# Editing an antibody Fv against a helix-turn-helix protein from Cnuella takakiae

The binder covers the exposed face of one helix, the loop that follows it and a nearby acidic residue on its target, a helix-turn-helix protein (possibly a single domain) from Cnuella takakiae. All structures here are modeled, and every effect on binding is a prediction drawn from them.

Target sequence: MNPNAEKIHFKDEASLKSIGQKIRAARKQNGLTIAALAFKCGVDDSQIGRMERGETNFTILSLLQVAHHLSTDPKELLP

Starting Fv: VH: EVQLQESGPSLVKPSQTLSLTCSVTGDSITSGQWSWIRKFPGNKLEYMGYINFDGSTLYHPSLKSRISITRDTSKNQHYLQLSSVTTEDTATYYCANLLKNYWGEGTLVTVSA VL: DIVLTQSPATLSVTPGDSVSLSCRASQSVEIVLHWYQQKSHESPRLLIKYASTLVSGIPSRFSGSGSGTDFTLSINSVETEDFGMYFCQQIGSDLDTFGGGTKLEIK

Co-folded model of the target and the binder:
């Protein structure tokens, strides 16, 4: 019998760090603080901070929302 | 379509103030960060500084005592002033929004007696 | 401030050659480094964003690599329209800076 194995989820810390570095760069070039970007996105400051440090596997919609408020093509944020 | 256009005198005498205008159409200067960059005759680029959407500025340390970047949001223009110029300030001056990859055409300013 | 050192200062090649241009940062800029081409009497043209992301409309013979302090722009099979100046730019600090440039010229 093959019991339901725990689903293997994709992990890519390097990609998350790369995306985070690009988010931080775009935020700085917009002249925004973390708090200002978080306010525009309707999320907590800590959530933006974790995204920028590559410390969360955020949703694709979160990435699109951040890219929107940074006037940045989301495709350029992806590795 | 977004357009950036530099304007101002092409010849400035030493010790005077170089003054340039960047006119922006198709986007608002109250959004994002707006920069001045210059290219010297030796093909070196220098990032001079920026003005943010909120009016705050940051300048290259070597220019800090001589540079001022300001704006008039009602005209959608931002301005460069560089005081006490010498012949070493001869360059092509660009205004830009680097995040959005907007560049003006550039204007050559010659500093000579 | 962060100093970007580009080498070589001049690179003389024949069309069809493949070349690599170097940009070294005085401290880490992570991946936040862009590459520009500038031809005489033109505004800079953005080629590569974030070390390796090819900008839309730029020919695929251009590619970028590197992270931290060492970055490379590669041109596979140089074409006659590729001659001109190439600059790296960092965005990782409070003030953006450009490298000194590499001139790509016909041999």
């Amino acid at each position: 019998m093959n019991p339901n194995a725990e689903k293997i989820h994709f992990k890519d810390e390097a990609s998350l760090k790369s995306i985070g570095q690009k988010i931080r760069a775009a935020r700085k070039q917009n002249g925004l603080t973390i708090a200002a970007l978080a306010f525009k996105c309707g999320v907590d400051d800590s959530q933006i901070g974790r995204m920028e440090r590559g410390e969360t596997n955020f949703t694709i919609l979160s990435l699109l929302q951040v890219a929107h408020h940074l006037s940045t093509d989301p495709k350029e944020l992806l590795p | 379509e977004v357009q950036l256009q530099e304007s101002g005198p092409s010849l400035v005498k030493p010790s005077q103030t170089l003054s340039l205008t960047c006119s922006v159409t198709g986007d608002s200067i109250t959004s994002g960060q707006w920069s001045w960059i210059r290219k010297f005759p030796g093909n070196k680029l220098e990032y001079m500084g920026y003005i943010n959407f909120d009016g705050s500025t940051l300048y290259h340390p070597s220019l800090k005592s001589r540079i001022s970047i300001t704006r008039d949001t009602s005209k959608n223009q931002h301005y460069l002033q560089l005081s006490s110029v010498t012949t070493e300030d001869t360059a092509t001056y660009y205004c830009a929004n680097l995040l959005k990859n907007y560049w003006g055409e550039g204007t050559l300013v010659t500093v000579s007696a | 401030d962060i100093v970007l050192t580009q080498s070589p200062a001049t690179l003389s090649v024949t069309p069809g050659d493949s070349v690599s241009l170097s940009c070294r940062a005085s401290q880490s800029v992570e991946i936040v480094l862009h590459w520009y081409q500038q031809k005489s009497h033109e505004s800079p043209r953005l080629l590569i964003k974030y070390a390796s992301t090819l900008v839309s409309g730029i020919p695929s013979r251009f590619s970028g690599s590197g992270s931290g302090t060492d970055f490379t722009l590669s041109i596979n099979s140089v074409e006659t329209e590729d001659f001109g100046m190439y600059f790296c730019q960092q965005i990782g600090s409070d003030l953006d800076t450009f490298g000194g440039g590499t001139k790509l010229e016909i041999k």

Binder residues are marked HC (heavy chain) or LC (light chain) and numbered sequentially along each chain; unmarked residues belong to the target. At the outset, the LC lies along the helix from S18 to Q29 and reaches E76, while the HC meets A26, Q29 and the loop residues G31 and L32. Each mutant is built on the current lead, initially the starting Fv, and compared with it.

## 1. HC L99Y

HC L99, in CDR-H3, packs against A26 and Q29. When introduced into this binder, HC L99Y is predicted to impair binding to the target. The mutant cannot be placed reliably, so its contacts are unknown. A rigid aromatic ring may be too large for the space beside the helix. The edit is dropped.

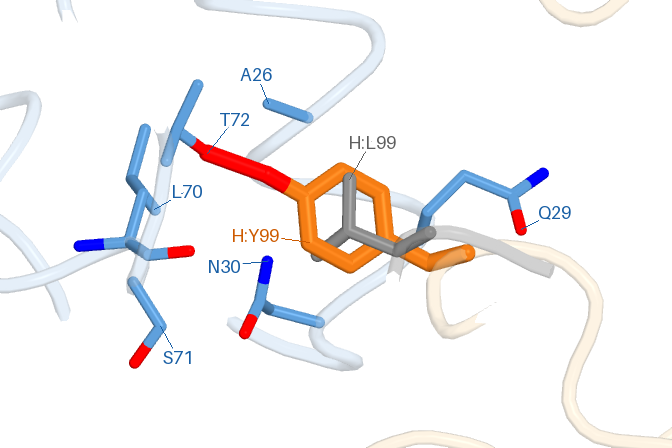
HC L99Y near A26, Q29, N30 and L70, with the old side chain in gray, the new one in orange and target residues in blue. Each close-up shows one of several predicted models, with close polar atoms joined by dashes; the text goes by what most predictions agree on, which may be fewer bonds.

## 2. LC E30Q

LC E30, in CDR-L1, rests against Q21 and forms a salt bridge with R24. By the model's reckoning, the LC E30Q variant is a weaker binder than the current lead. No dependable pose emerges. Glutamine keeps roughly the same shape without the charge, which suggests that attraction to R24 matters here. LC E30 stays.

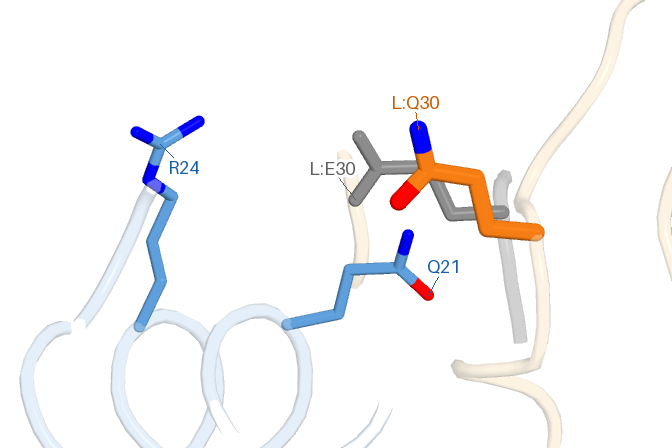
LC E30Q beside Q21 and R24.

## 3. LC Y50D+T53P

In CDR-L2, LC Y50 lies against K22, and LC T53 grazes K22 and E76. For LC Y50D+T53P, the model expects binding to fall sharply. The docking becomes uncertain. Aspartate could pair with lysine but gives up the ring's broad packing surface, while proline may distort the loop. Either could be responsible, and neither is kept.

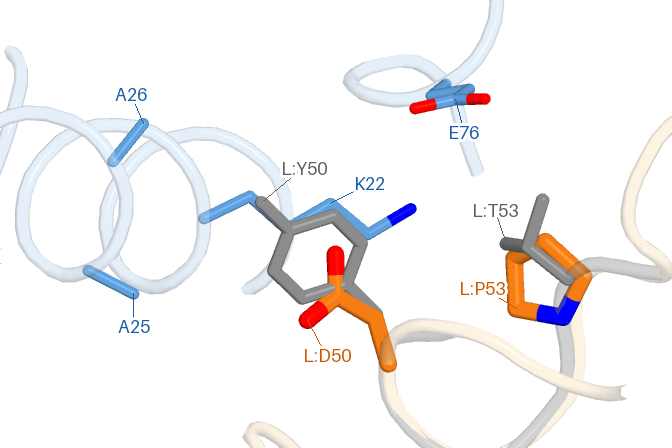
LC Y50D+T53P laid onto the earlier design's pose, with K22, A25, A26 and E76.

## 4. HC L98N

HC L98, in CDR-H3, makes only glancing contact with Q29. For the HC L98N variant, the predicted affinity declines, and the model settles on no clear arrangement. So marginal a contact hardly explains the loss; the leucine may instead support the shape of its own loop. The lead is unchanged.

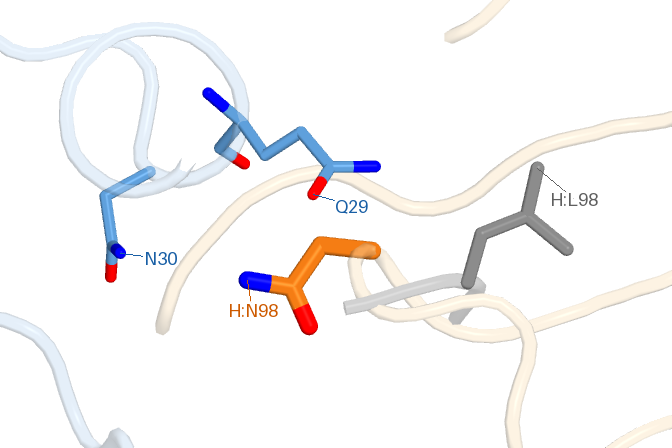
HC L98N laid onto the earlier design's pose, near Q29 and N30.

## 5. HC L99N + LC I91L

HC L99 contacts A26 and Q29, and LC I91, in CDR-L3, also presses on Q29. Predicted binding to the target, given HC L99N + LC I91L, rises. HC N99 gives up A26 but stays against Q29 and hydrogen-bonds to N30 and the backbone of L70. LC L91 packs on Q29 as isoleucine did.

A compact amide plausibly suits these polar partners better than leucine or the bulky tyrosine, although the effects of the two edits cannot be separated. This mutant becomes the current lead.

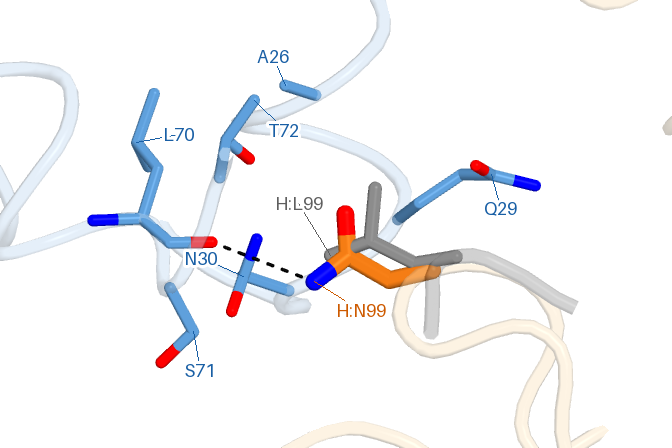
HC L99N among A26, Q29, N30, L70, S71 and T72.

## 6. HC Q33A

In the current lead, HC Q33 of CDR-H1 packs against Q29 and hydrogen-bonds to the backbone of K28. Carrying HC Q33A, the modeled complex appears far less stable than the current lead, and it has no trustworthy pose. Alanine lacks both the reach and the amide of glutamine, so it probably loses the hold on the end of the helix. The glutamine is retained.

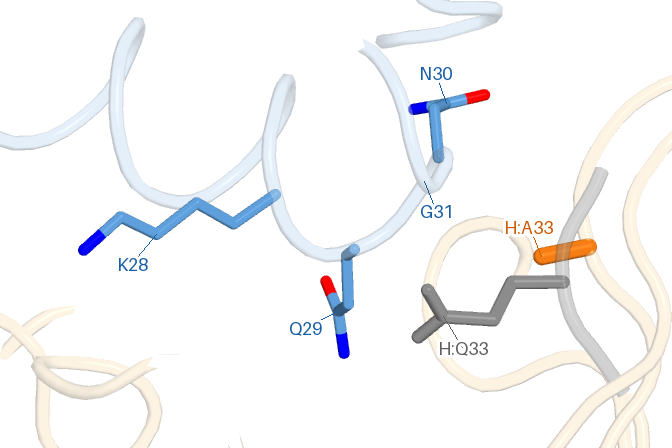
HC Q33A near K28, Q29, N30 and G31.

## 7. LC L91Y

LC L91 sits against Q29. When introduced into this binder, LC L91Y greatly impairs predicted binding. The model cannot position the mutant with confidence. Isoleucine and leucine both fit here, so tyrosine likely crowds a spot where several binder side chains converge on Q29. The edit is discarded.

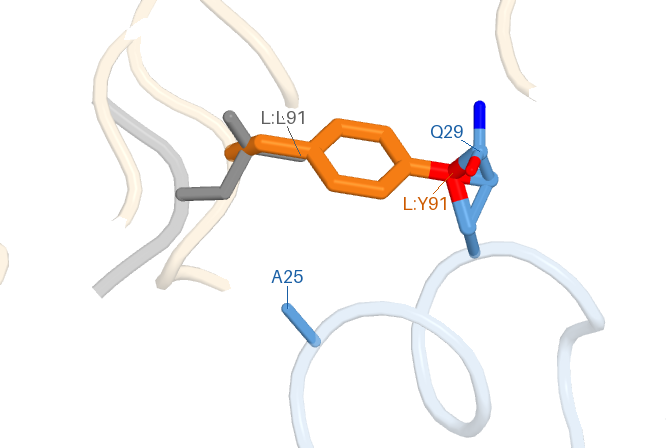
LC L91Y beside A25 and Q29.

## 8. HC F53L+N99D

HC F53, in CDR-H2, covers G31 and L32, while HC N99 engages Q29, N30 and the L70 backbone. By the model's reckoning, the HC F53L+N99D variant is a much weaker binder than the current lead. Its binding mode is unresolved. Aspartate cannot donate a hydrogen bond to a backbone carbonyl as asparagine can, and leucine offers the loop less surface than phenylalanine. The loss may stem from either edit, and both are set aside.

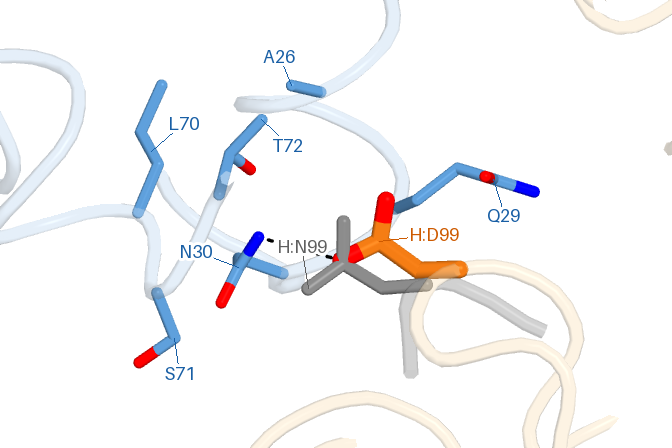
HC N99D among A26, Q29, N30, L70, S71 and T72.

## 9. LC G92R

LC G92, in CDR-L3, has no persistent contact with the target. For LC G92R, the model expects binding to rise. The backbone of LC R92 now hydrogen-bonds to R24, although the edit also brings a positive charge close to that arginine. Replacing a flexible glycine may steady the loop enough to outweigh the repulsion. This mutant becomes the current lead.

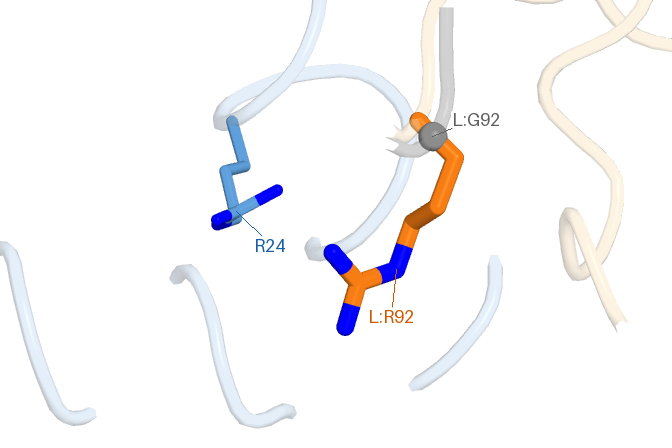
LC G92R next to R24.

## 10. HC Q33A

HC Q33 still touches Q29 and bonds to the K28 backbone in the lead that now contains LC R92. For the HC Q33A variant, the computed affinity declines steeply. Alanine merely brushes Q29 and N30. HC N52 gains a hydrogen bond to the G31 backbone, and LC R92 lies near the like-charged K28. The new bond apparently cannot replace what glutamine provides, and the edit is not kept.

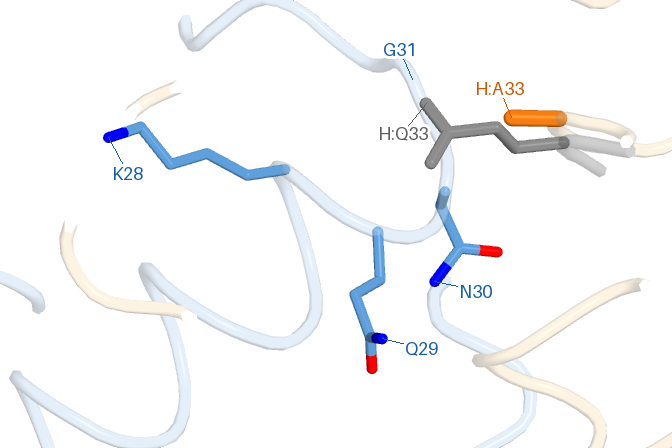
HC Q33A with K28, Q29, N30 and G31.

## 11. HC F53Y

HC F53 packs against L32 in the current lead. Modeled binding to the target, given HC F53Y, stays about level. Tyrosine makes the same contact, and elsewhere LC R92 sits close to K28. The ring presumably does the work, with the hydroxyl adding little. The lead keeps phenylalanine.

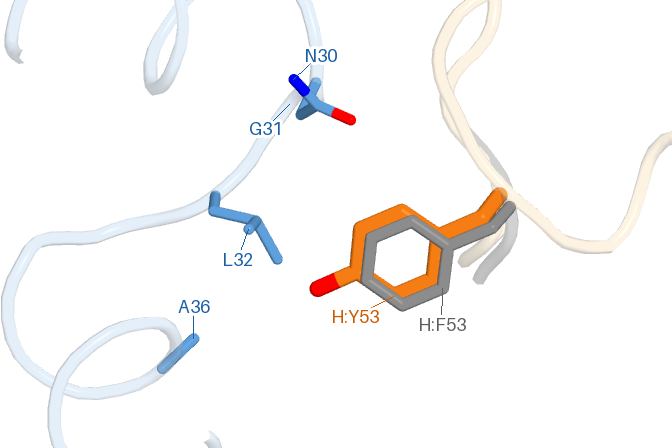
HC F53Y near N30, G31, L32 and A36.

## 12. LC V32A

LC V32, in CDR-L1, nestles against Q21 and A25. Carrying LC V32A, the predicted complex appears less stable than the current lead. Alanine loses Q21 and scarcely reaches A25. Hydrogen bonds form from LC T53 to K22 and from LC D96 to Q29, but they seem not to repay the lost packing. Because A25 is so small, the binder probably has to supply the bulk here. Valine stays.

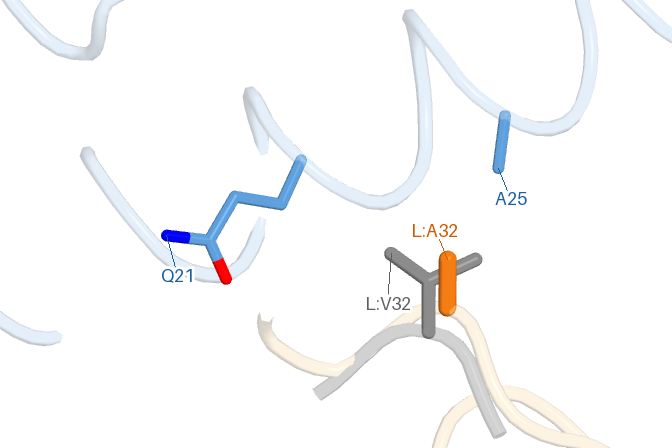
LC V32A facing Q21 and A25.

## 13. HC Q33A + LC K49N

HC Q33 contacts Q29 and the K28 backbone, and the framework residue LC K49 packs against E76 and forms a salt bridge with it. When introduced into this binder, HC Q33A + LC K49N is expected to impair binding severely. No reliable complex is obtained. Asparagine cannot preserve the salt bridge, but HC Q33A alone already causes a large predicted loss, so the cost of LC K49N is unknown. Neither edit is carried forward.

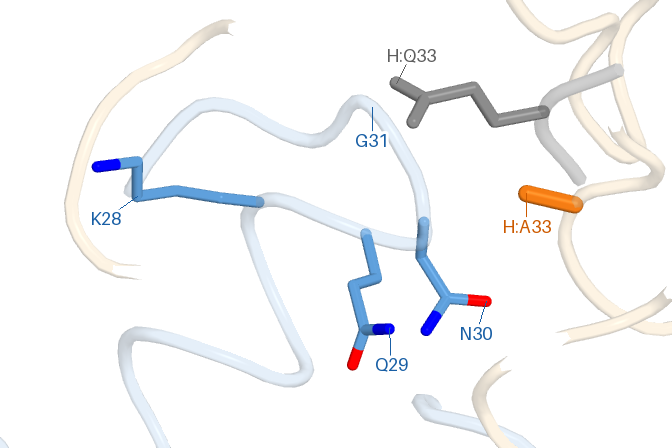
HC Q33A beside K28, Q29, N30 and G31.

## 14. HC Q33G

This edit removes the side chain with which HC Q33 reaches Q29 and the K28 backbone. By the model's reckoning, the HC Q33G variant is a far weaker binder than the current lead. Glycine makes no lasting contact, and HC N99 also loses its packing on Q29 and its bond to N30, while HC N52 bonds to the G31 backbone. The glutamine may therefore help hold neighboring contacts in place as well. It remains in the lead.

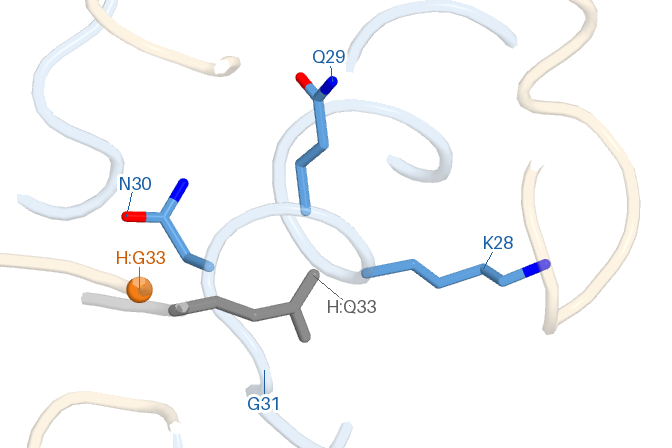
HC Q33G near K28, Q29, N30 and G31.

## 15. LC I31E

LC I31, in CDR-L1, packs against Q21 and K22, and its backbone hydrogen-bonds to Q21. For LC I31E, the model expects binding to fall substantially. The mutant's placement is uncertain. Although K22 offers an opposite charge, this position probably needs a nonpolar surface against the aliphatic stems of the target side chains. The edit is dropped.

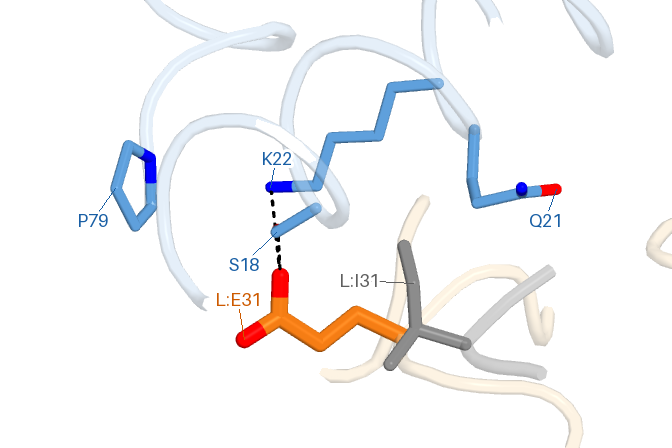
LC I31E with S18, Q21, K22 and P79.

## 16. LC D96T

LC D96, in CDR-L3, only skims Q29. For the LC D96T variant, the predicted affinity improves. Threonine makes no regular contact with the target. LC R92 lies near K28, but it also does so in mutants that bring no gain, so the contacts do not explain the result. Removing a poorly paired charge from beside the interface may help. This mutant becomes the current lead.

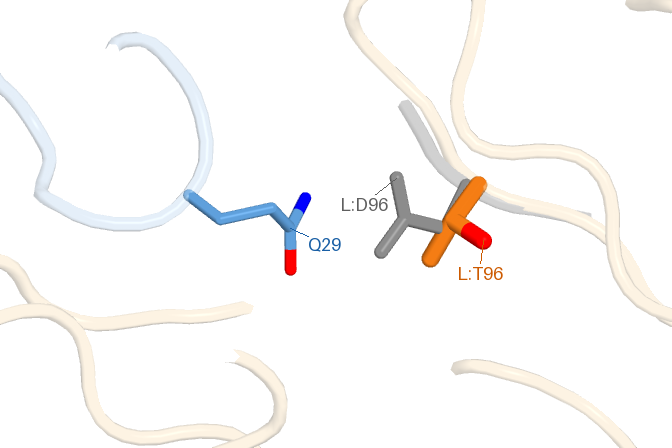
LC D96T near Q29.

## The final design and what the target favors

The best design carries HC L99N + LC I91L+G92R+D96T. Its interface is modeled with confidence, and it is predicted to bind far better than the starting Fv.

Final Fv: VH: EVQLQESGPSLVKPSQTLSLTCSVTGDSITSGQWSWIRKFPGNKLEYMGYINFDGSTLYHPSLKSRISITRDTSKNQHYLQLSSVTTEDTATYYCANLNKNYWGEGTLVTVSA VL: DIVLTQSPATLSVTPGDSVSLSCRASQSVEIVLHWYQQKSHESPRLLIKYASTLVSGIPSRFSGSGSGTDFTLSINSVETEDFGMYFCQQLRSDLTTFGGGTKLEIK

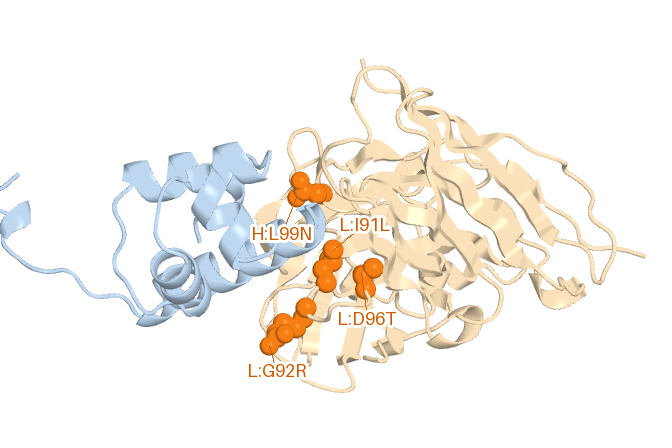
The final complex, with the target in pale blue, the binder in pale orange and side chains that differ from the start as orange spheres.

The predictions favor close-fitting side chains around Q29. HC 33 needs the reach and amide of glutamine, which bonds to the K28 backbone. Asparagine at HC 99, bonding to N30 and the L70 backbone, is favored together with leucine at LC 91. Nearby, HC 98 does better as leucine than asparagine, and LC 96 as threonine than aspartate.

Elsewhere the models favor nonpolar packing: LC I31 and LC V32 along the helix, and either phenylalanine or tyrosine at HC 53 against L32. LC Y50 stays against K22, though it was never changed alone.

Charge requires judgment position by position. LC K49 pairs with E76 and LC D94 with K28, but neither pair is tested in isolation. Glutamate is preferred to glutamine at LC 30, although its salt bridge to R24 is absent from the final model. Arginine is preferred to glycine at LC 92 despite the nearby R24 and K28.

The predictions argue against tyrosine at HC 99 or LC 91, against shortening HC Q33 or LC V32, and against replacing the nonpolar packing of LC I31 with an acidic side chain.